# Mutating a minibinder against a putative PIN family toxin

The target is a putative toxin-antitoxin system toxin component of the PIN family, from unclassified Candidatus Aminicenantes.

Target sequence: MRILLDTNVIFSAFAARGLAQAVFELCLENHTIVISEPILFELSTHLRKKLKMPDEKAGLIIDYLKESCFLGQEAPVKIGACRDKEDLHILGLAEKMQADFIVTGDRDLLVLKKYRQTSIVTPREFWEKEKKRRSRL

Starting binder sequence: PSEEEIEQKKEDIELLAELIEQVREAKTNREVGAVMLQGIMELSGEAVKAFEEDFKKVIKMKGAGAELEDLKEALIELFEDMSEDLRRQLQ

Modelled complex:
């Protein structure tokens, strides 16, 4: 499946051990992670400012993601498709890249539940769905 | 070099030994990549900066779908070179 992890989910995966890290590793192993240059730029900013990560380390993490994930470009999205204008690029990327899921903690995205073909879920909801699917194999 | 710099270099050498063992135990390219990310995150910024281009090469090997044993060998060699460089700095 094609899985769009939002910036804060990816950031949380690098910031600490936990659910976000587990979801990130599961997606790297079993699925295709969809990313974009805006996501990577925002992630780089968060790594440097919030974790005080040296530029060379942040750069290597961004390079790793570019080589391990599916880099795409978002399509234009109608203004007003979600409440927060900064979330429009996430919806545009999901639509363009035909993402099956957006995994996010952002309430403005989660309230939509679905956008086009893409389901919008929390990291917990995604983790539980994946465990349930795997237990049927 | 200051006492703090010497201590940091010794800590990096100890971590590199642990990372090498973790690479040897890795069974998939994803696991090798996870050990590499741990090294990038936990080694000192100075040590990572000195080998930034070598890290980029290993990242590209992983992205290109290199065979597991080739990827492991490349990462182990990188960590061993870092350890040797640090030991030379302590002499």
């Amino acid at each position: 499946m094609r899985i769009l992890l939002d910036t804060n989910v990816i950031f949380s995966a690098f910031a600490a051990r936990g659910l976000a890290q587990a979801v990130f590793e599961l997606c790297l192993e079993n699925h295709t992670i969809v990313i974009s240059e805006p996501i990577l730029f925002e992630l780089s900013t968060h790594l440097r400012k919030k974790l005080k990560m040296p530029d060379e380390k942040a750069g290597l993490i961004i390079d790793y993601l570019k080589e391990s994930c599916f880099l795409g470009q978002e399509a234009p999205v109608k203004i007003g498709a979600c409440r927060d204008k900064e979330d429009l690029h996430i919806l545009g990327l999901a639509e363009k890249m035909q993402a099956d899921f957006i995994v996010t903690g952002d309430r403005d995205l989660l309230v939509l539940k679905k956008y086009r073909q893409t389901s919008i879920v929390t990291p917990r909801e995604f983790w539980e769905k994946e465990k349930k699917r795997r237990s049927r194999l | 070099p200051s006492e703090e710099e010497i201590e940091q270099k010794k800590e990096d050498i100890e971590l590199l030994a642990e990372l090498i063992e973790q690479v040897r135990e890795a069974k998939t390219n994803r696991e090798v990549g996870a050990v590499m990310l741990q090294g990038i995150m936990e080694l000192s910024g100075e040590a990572v900066k000195a080998f930034e281009e070598d890290f980029k090469k290993v990242i590209k090997m992983k992205g290109a779908g290199a065979e597991l044993e080739d990827l492991k060998e490349a990462l182990i060699e990188l960590f061993e070179d870092m350890s040797e460089d640090l030991r030379r700095q302590l002499q």

All structures and outcomes here were predicted by computation, and none was measured in an experiment.

## Design 1

With I40N, L43K, K56E and K62I, the binder's predicted association with the target deteriorated sharply. Binder I40 had rested against target K57 and L60, and binder K62 had hydrogen-bonded to target S68. The variant could not be placed reliably on the target. Polar asparagine may have suited the greasy site at position 40 poorly, but any of the mutations could have contributed. The starting design remained the running best.

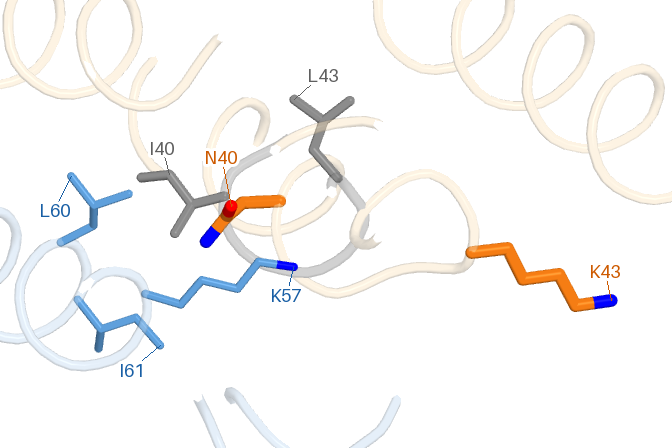
I40N and L43K near target K57, L60 and I61, with old side chains gray, new ones orange and target residues blue. These views use one predicted model apiece and draw its polar contacts as dashes; the description keeps to bonds found in a majority of the models.

## Design 2

The R30N, E31Q and E42D variant was predicted to bind the target better. Binder R30 had formed a salt bridge with target E29. The shorter N30 instead hydrogen-bonded to the backbone of target L28, while binder T28 gained a hydrogen bond to target E29. E31Q may also have eased repulsion near that glutamate, whereas binder position 42 only grazed target K57 before and after. All three mutations were carried forward in the new running best.

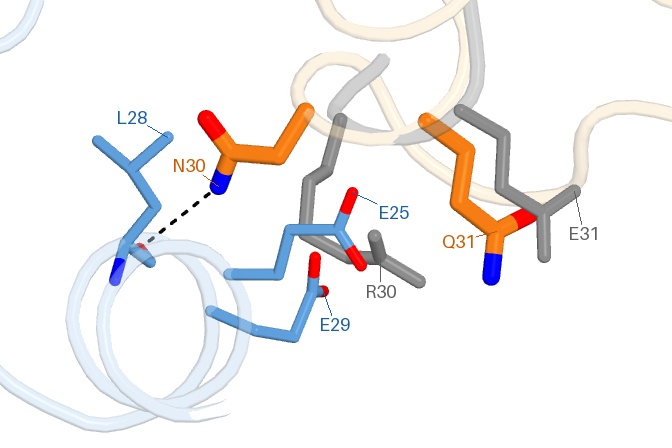
R30N and E31Q beside target E25, L28 and E29.

## Design 3

Modeling suggested that, upon T28V, G33E and L37F, the binder lost much of its affinity. Valine lacks threonine's hydroxyl, and the hydrogen bond to target E29 disappeared. Binder E33 gained one to target Y64, and binder F37 kept leucine's contacts with target F14 and Y64, but binder M41 lost its packing against F14. The added bulk may have shifted the binder's second helix. The mutations were discarded.

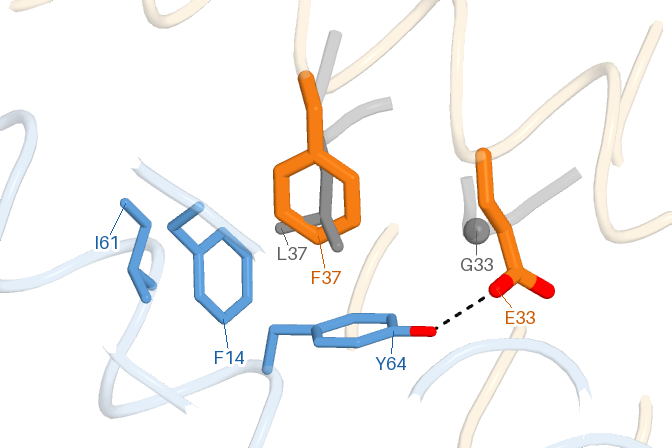
L37F and G33E with target F14, I61 and Y64.

## Design 4

Together, A34T, E52Y and G63D were a predicted loss for binding. Binder T34 reached target E25, and binder Y52 lay against target E56 and L60 as glutamate had. Binder D63, however, put a negative charge beside target E67, which glycine had only brushed. That repulsion, along with lost packing between binder I59 and target L60, may have outweighed the gains. Design 2 remained the running best.

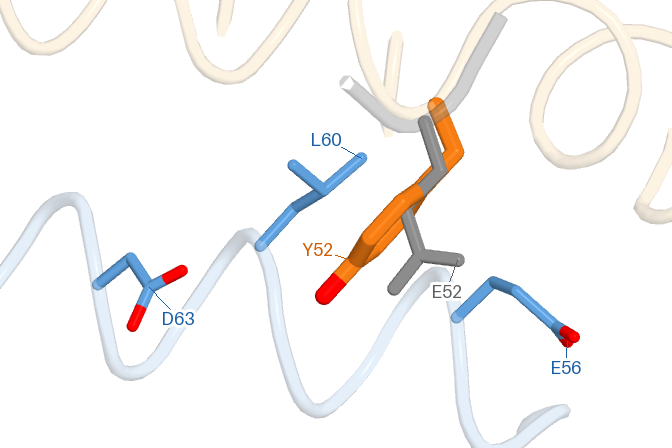
E52Y near target E56, L60 and D63.

## Design 5

The N30D, D42E and I59E variant was computed to be a weaker binder than the running best, and was dropped. Charged aspartate cannot donate a hydrogen bond as asparagine does, which probably cost binder position 30 its link to the backbone of target L28. Binder I59 had covered target L60, D63, Y64 and E67. Glutamate there lost the E67 contact and brought a like charge close to D63.

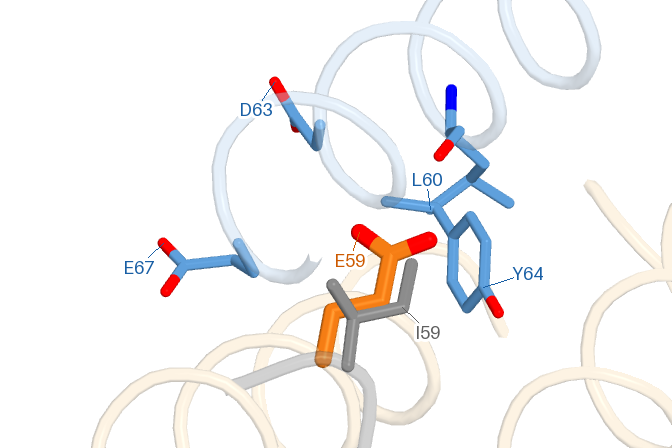
I59E among target L60, D63, Y64 and E67.

## Design 6

With Q22A, A34P, L37A and K62L, the modeled association improved. Binder A34 had hardly reached the target, whereas proline's ring sat against target E25 and L28. Binder A37 still touched target F14 and Y64 despite its small size. Binder L62 kept lysine's contact with target Y64 without its hydrogen bond to S68, and binder position 22 made no lasting contact either way.

Elsewhere, binder I40 reached target I61, and binder D42 formed a salt bridge with target R17. Trimming position 37 may have let the second helix settle closer, though no mutation was tested alone. All four were carried forward in the new running best.

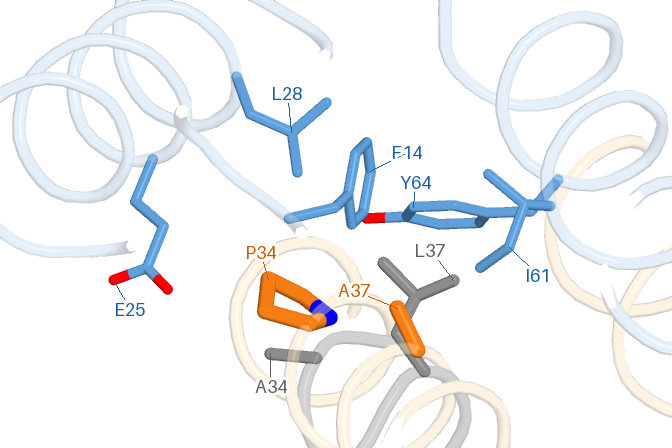
L37A and A34P with target F14, E25, L28, I61 and Y64.

## Design 7

The N30Y, S44T and I59K variant was predicted to bind far worse, and was set aside. Binder K59 gained a salt bridge with target D63, but binder Y30 lost asparagine's hydrogen bond to the backbone of target L28, and binder T28 let go of target E29. The new charge pair apparently could not make up for these losses.

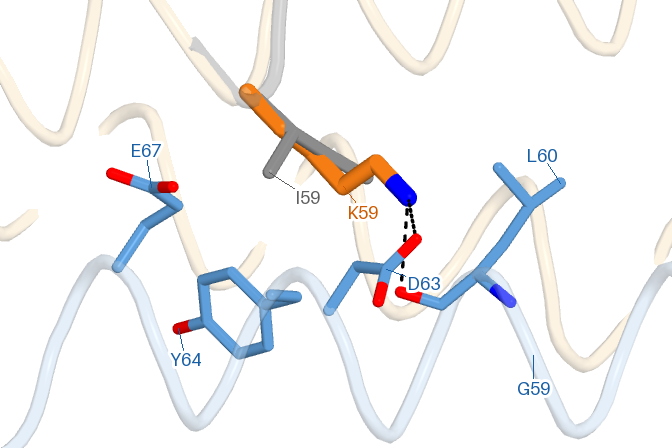
I59K beside target L60, D63, Y64 and E67.

## Design 8

Upon D42P, K49E and E52P, modeling suggested a large loss of affinity. Binder position 42 lost its salt bridge with target R17, and reversing the charge at binder position 49 removed the one with target E56. Binder P52 gave up glutamate's packing on target E56 and L60. Because proline lacks a backbone NH, it may also have strained both helices. The running best was unchanged.

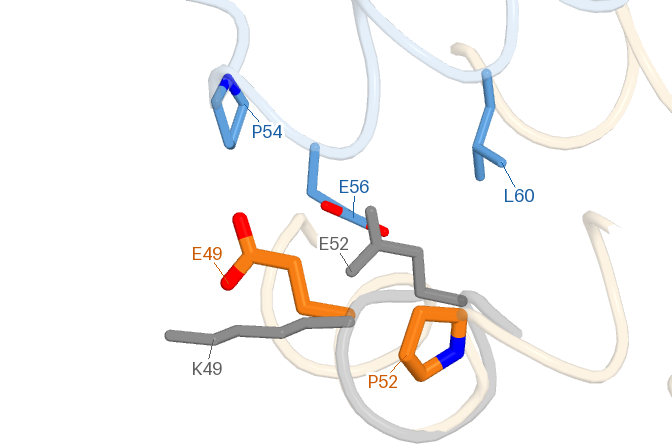
K49E and E52P near target P54, E56 and L60.

## Design 9

The combination of N30R, A37L, Q38E and D42E was a computed loss for binding. Binder R30 hydrogen-bonded to the backbone of target L28, E29 and H31, yet binder T28 lost target E29 and binder P34 lost target E25. The longer E42 failed to keep aspartate's salt bridge with target R17. Restoring the larger starting residues may have loosened the fit, and none of the mutations was kept.

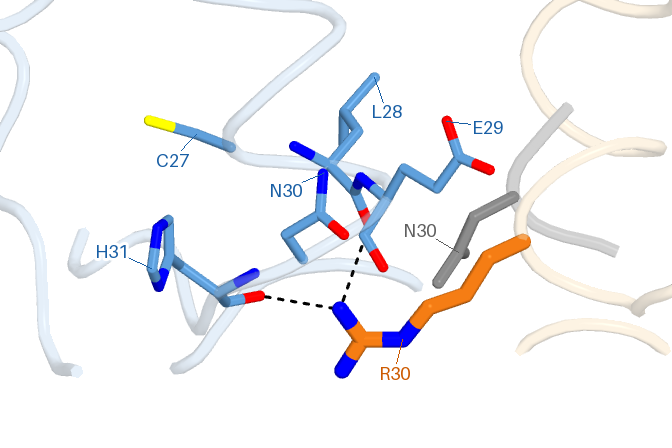
N30R alongside target L28, E29 and H31.

## Design 10

The Q31H, I40M, K49L and F55V variant was a weaker predicted binder than the running best. Binder M40 traded isoleucine's packing on target K57 for Y64, and binder V55 still touched target L60. Uncharged L49 could not keep the salt bridge with target E56, and binder T28 again lost target E29. Those polar losses offered a plausible explanation. Design 6 remained the running best.

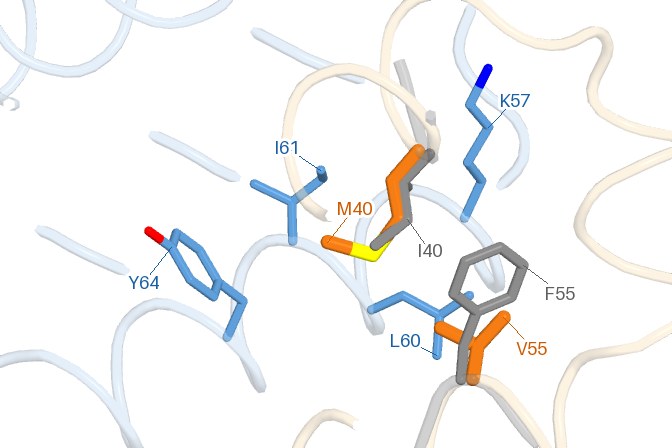
I40M and F55V with target K57, L60, I61 and Y64.

## Design 11

With Q31F, M36Y, A37M and V48S, the predicted association deteriorated greatly. Binder M36 and A37 had both lain against target Y64, and binder V48 against target K57. No dependable bound arrangement emerged, so the new contacts were unknown. Enlarging two neighbors beside the same target tyrosine may have crowded it. The variant was discarded.

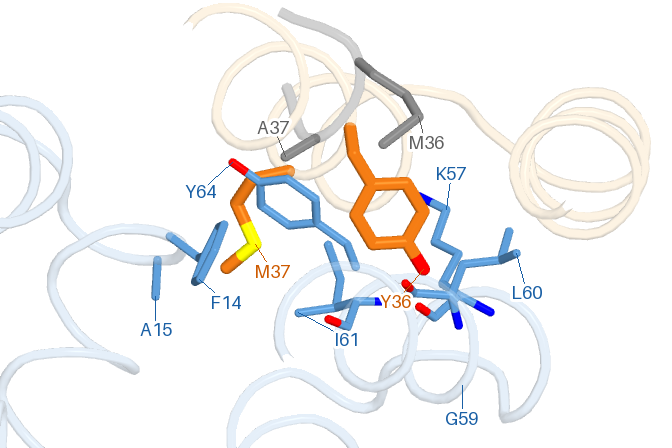
A37M and M36Y, laid onto the earlier design's pose, near target F14, L60, I61 and Y64.

## Design 12

The G33V, M41L, D42E and K56I variant bound far worse in the model. Binder M41 had reached target F14, M53 and I61, but the shorter, branched leucine missed M53. The salt bridge to target R17 also vanished. Binder V33 added packing on target L28 and Y64 while binder T28 and N30 lost contacts, suggesting that valine wedged into space that glycine had left free. Nothing was carried forward.

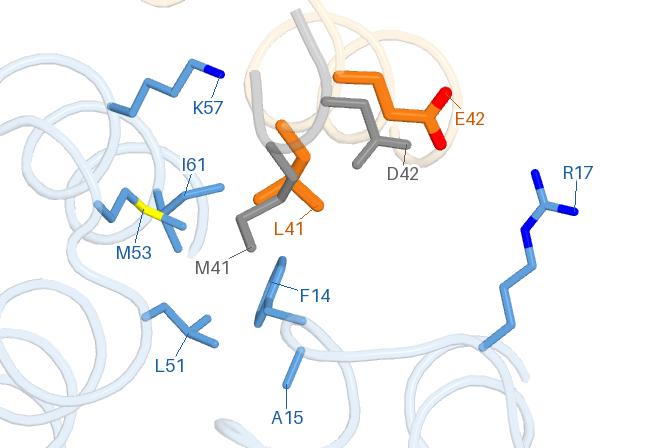
M41L and D42E near target F14, R17, M53, K57 and I61.

## Design 13

Modeling suggested that Q38V, M41Q, E52P and I59V together cost the binder much of its affinity. Polar Q41 kept methionine's contact with target F14 but lost M53 and I61. Binder V59 no longer reached target L60, which binder P52 only skimmed. Thinner hydrophobic packing and a proline within the third helix were likely contributors. The running best stood.

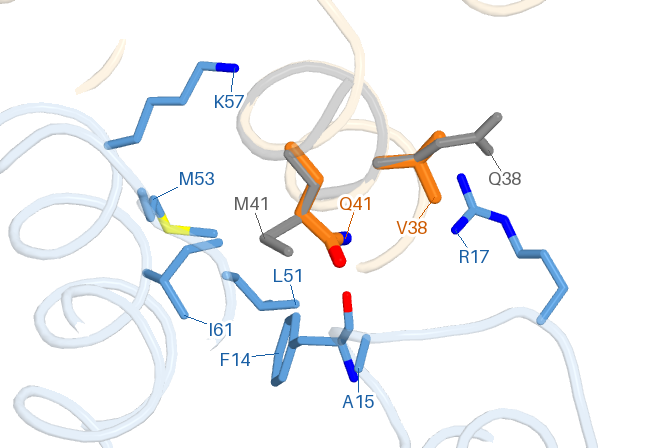
M41Q and Q38V with target F14, R17, M53 and I61.

## Design 14

A37Q, L43V, E52L and G63K amounted to a predicted loss for binding, and were not kept. Binder positions 37, 43 and 52 retained their partners. Binder K63 gained a salt bridge with target E67, while binder D42 lost its own with target R17. This exchange did not clearly explain the result, although glutamine may have been too large for alanine's place against target F14 and Y64.

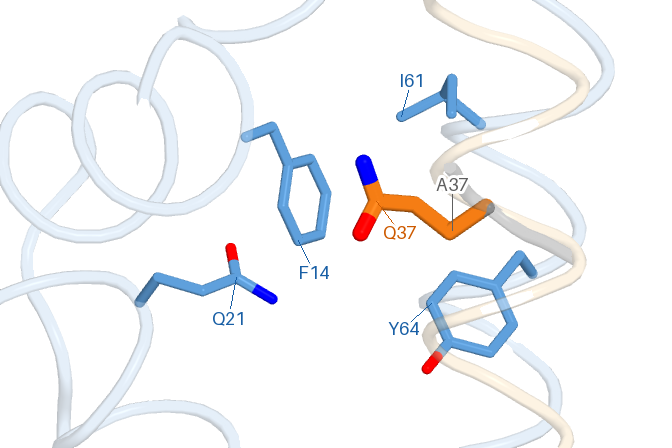
A37Q among target F14, Q21, I61 and Y64.

## Design 15

The I40N, M41Q and F55L variant was predicted to be a much weaker binder than the running best. Binder I40 and M41 had together covered target F14, M53, L60 and I61, with binder F55 also on L60. The variant had no trustworthy placement, perhaps because two polar amides were poor partners for that hydrophobic patch. It was dropped.

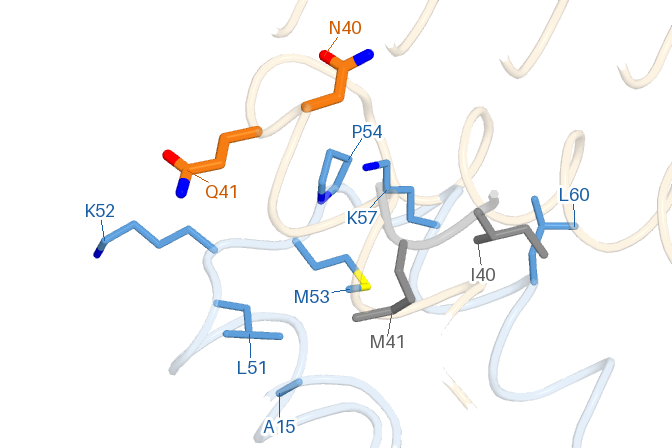
M41Q and I40N, laid onto the earlier design's pose, near target M53, K57 and L60.

## Design 16

With Q31E, I40A, M41Y and I59V, the computed association weakened. Binder Y41 kept methionine's partners and added target A15 and L51. However, binder A40 lost isoleucine's contacts with target K57 and I61, and binder V59 lost target L60 and Y64. The site at position 41 seemed to have room for a ring, but any benefit was probably outweighed by the smaller side chains elsewhere. The running best did not change.

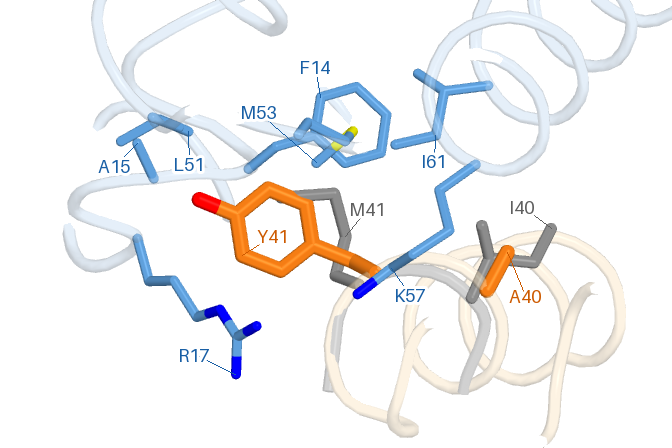
M41Y and I40A with target F14, A15, L51, M53, K57 and I61.

## Design 17

The N30D, D42Q and I59M variant was predicted to bind much worse, and was discarded. As in design 5, binder D30 lost the hydrogen bond to target L28, and binder T28 lost target E29. Neutral Q42 could not form aspartate's salt bridge with target R17. Binder M59 kept isoleucine's partners except target E67, so the polar losses seemed the likelier cause.

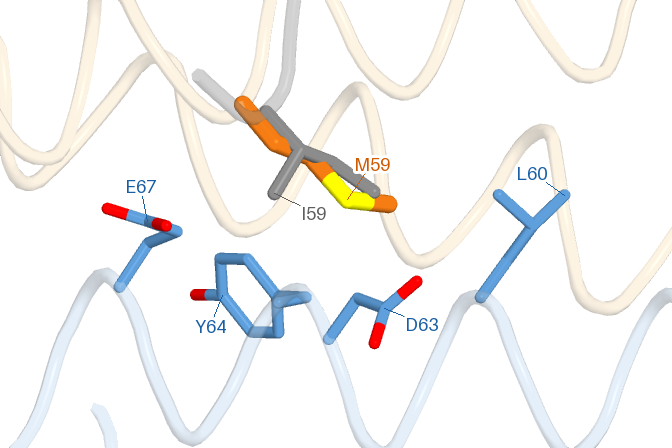
I59M beside target L60, D63, Y64 and E67.

## Design 18

Upon Q31H, D42Q, E52D and I59K, the modeled affinity fell steeply. Binder Q42 exchanged the salt bridge with target R17 for hydrogen bonds to the backbone of target F14 and A15, and binder H31 reached target E25. Binder K59 touched only target D63, while binder D52 and F55 no longer packed against target L60. The third helix appeared to have lost much of its grip, and the mutations were not kept.

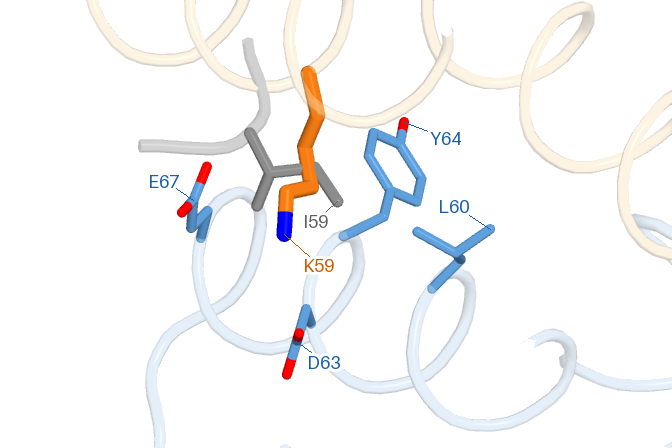
I59K with target L60, D63, Y64 and E67.

## What the predictions favor

Design 6 was the best overall and was predicted to bind far better than the start. It carried Q22A, R30N, E31Q, A34P, L37A, E42D and K62L.

Final binder sequence: PSEEEIEQKKEDIELLAELIEAVREAKTNNQVGPVMAQGIMDLSGEAVKAFEEDFKKVIKMLGAGAELEDLKEALIELFEDMSEDLRRQLQ

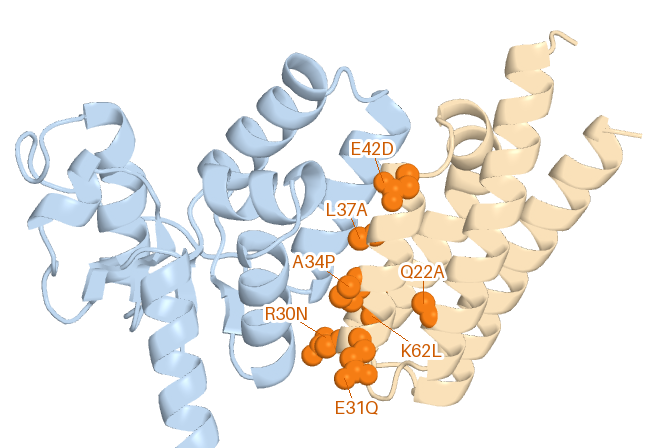
The final complex, with the target pale blue, the binder pale orange and side chains that differ from the start as orange spheres.

Because mutations always came in groups, preferences at single positions remained inferences. The predictions favored hydrophobic cover for target F14, M53, L60, I61 and Y64, supplied by binder M36, I40, M41, F55, I59 and L62. Beside these, they favored compact binder residues: glycine at 33, proline at 34 and alanine at 37.

Around that core, they favored polar groups of suitable length and charge. Binder T28 and N30 hydrogen-bonded to target E29 and the backbone of target L28, binder D42 paired with target R17, and binder K49 paired with target E56. The binder's backbone at 40, 41 and 43 held target K57.

The predictions disfavored designs with polar side chains at binder positions 40 and 41, larger ones at 33 and 37, either charge at 59, aspartate at 30, or proline at 42 or 52. A new salt bridge or hydrogen bond was often insufficient when established contacts were lost along the way.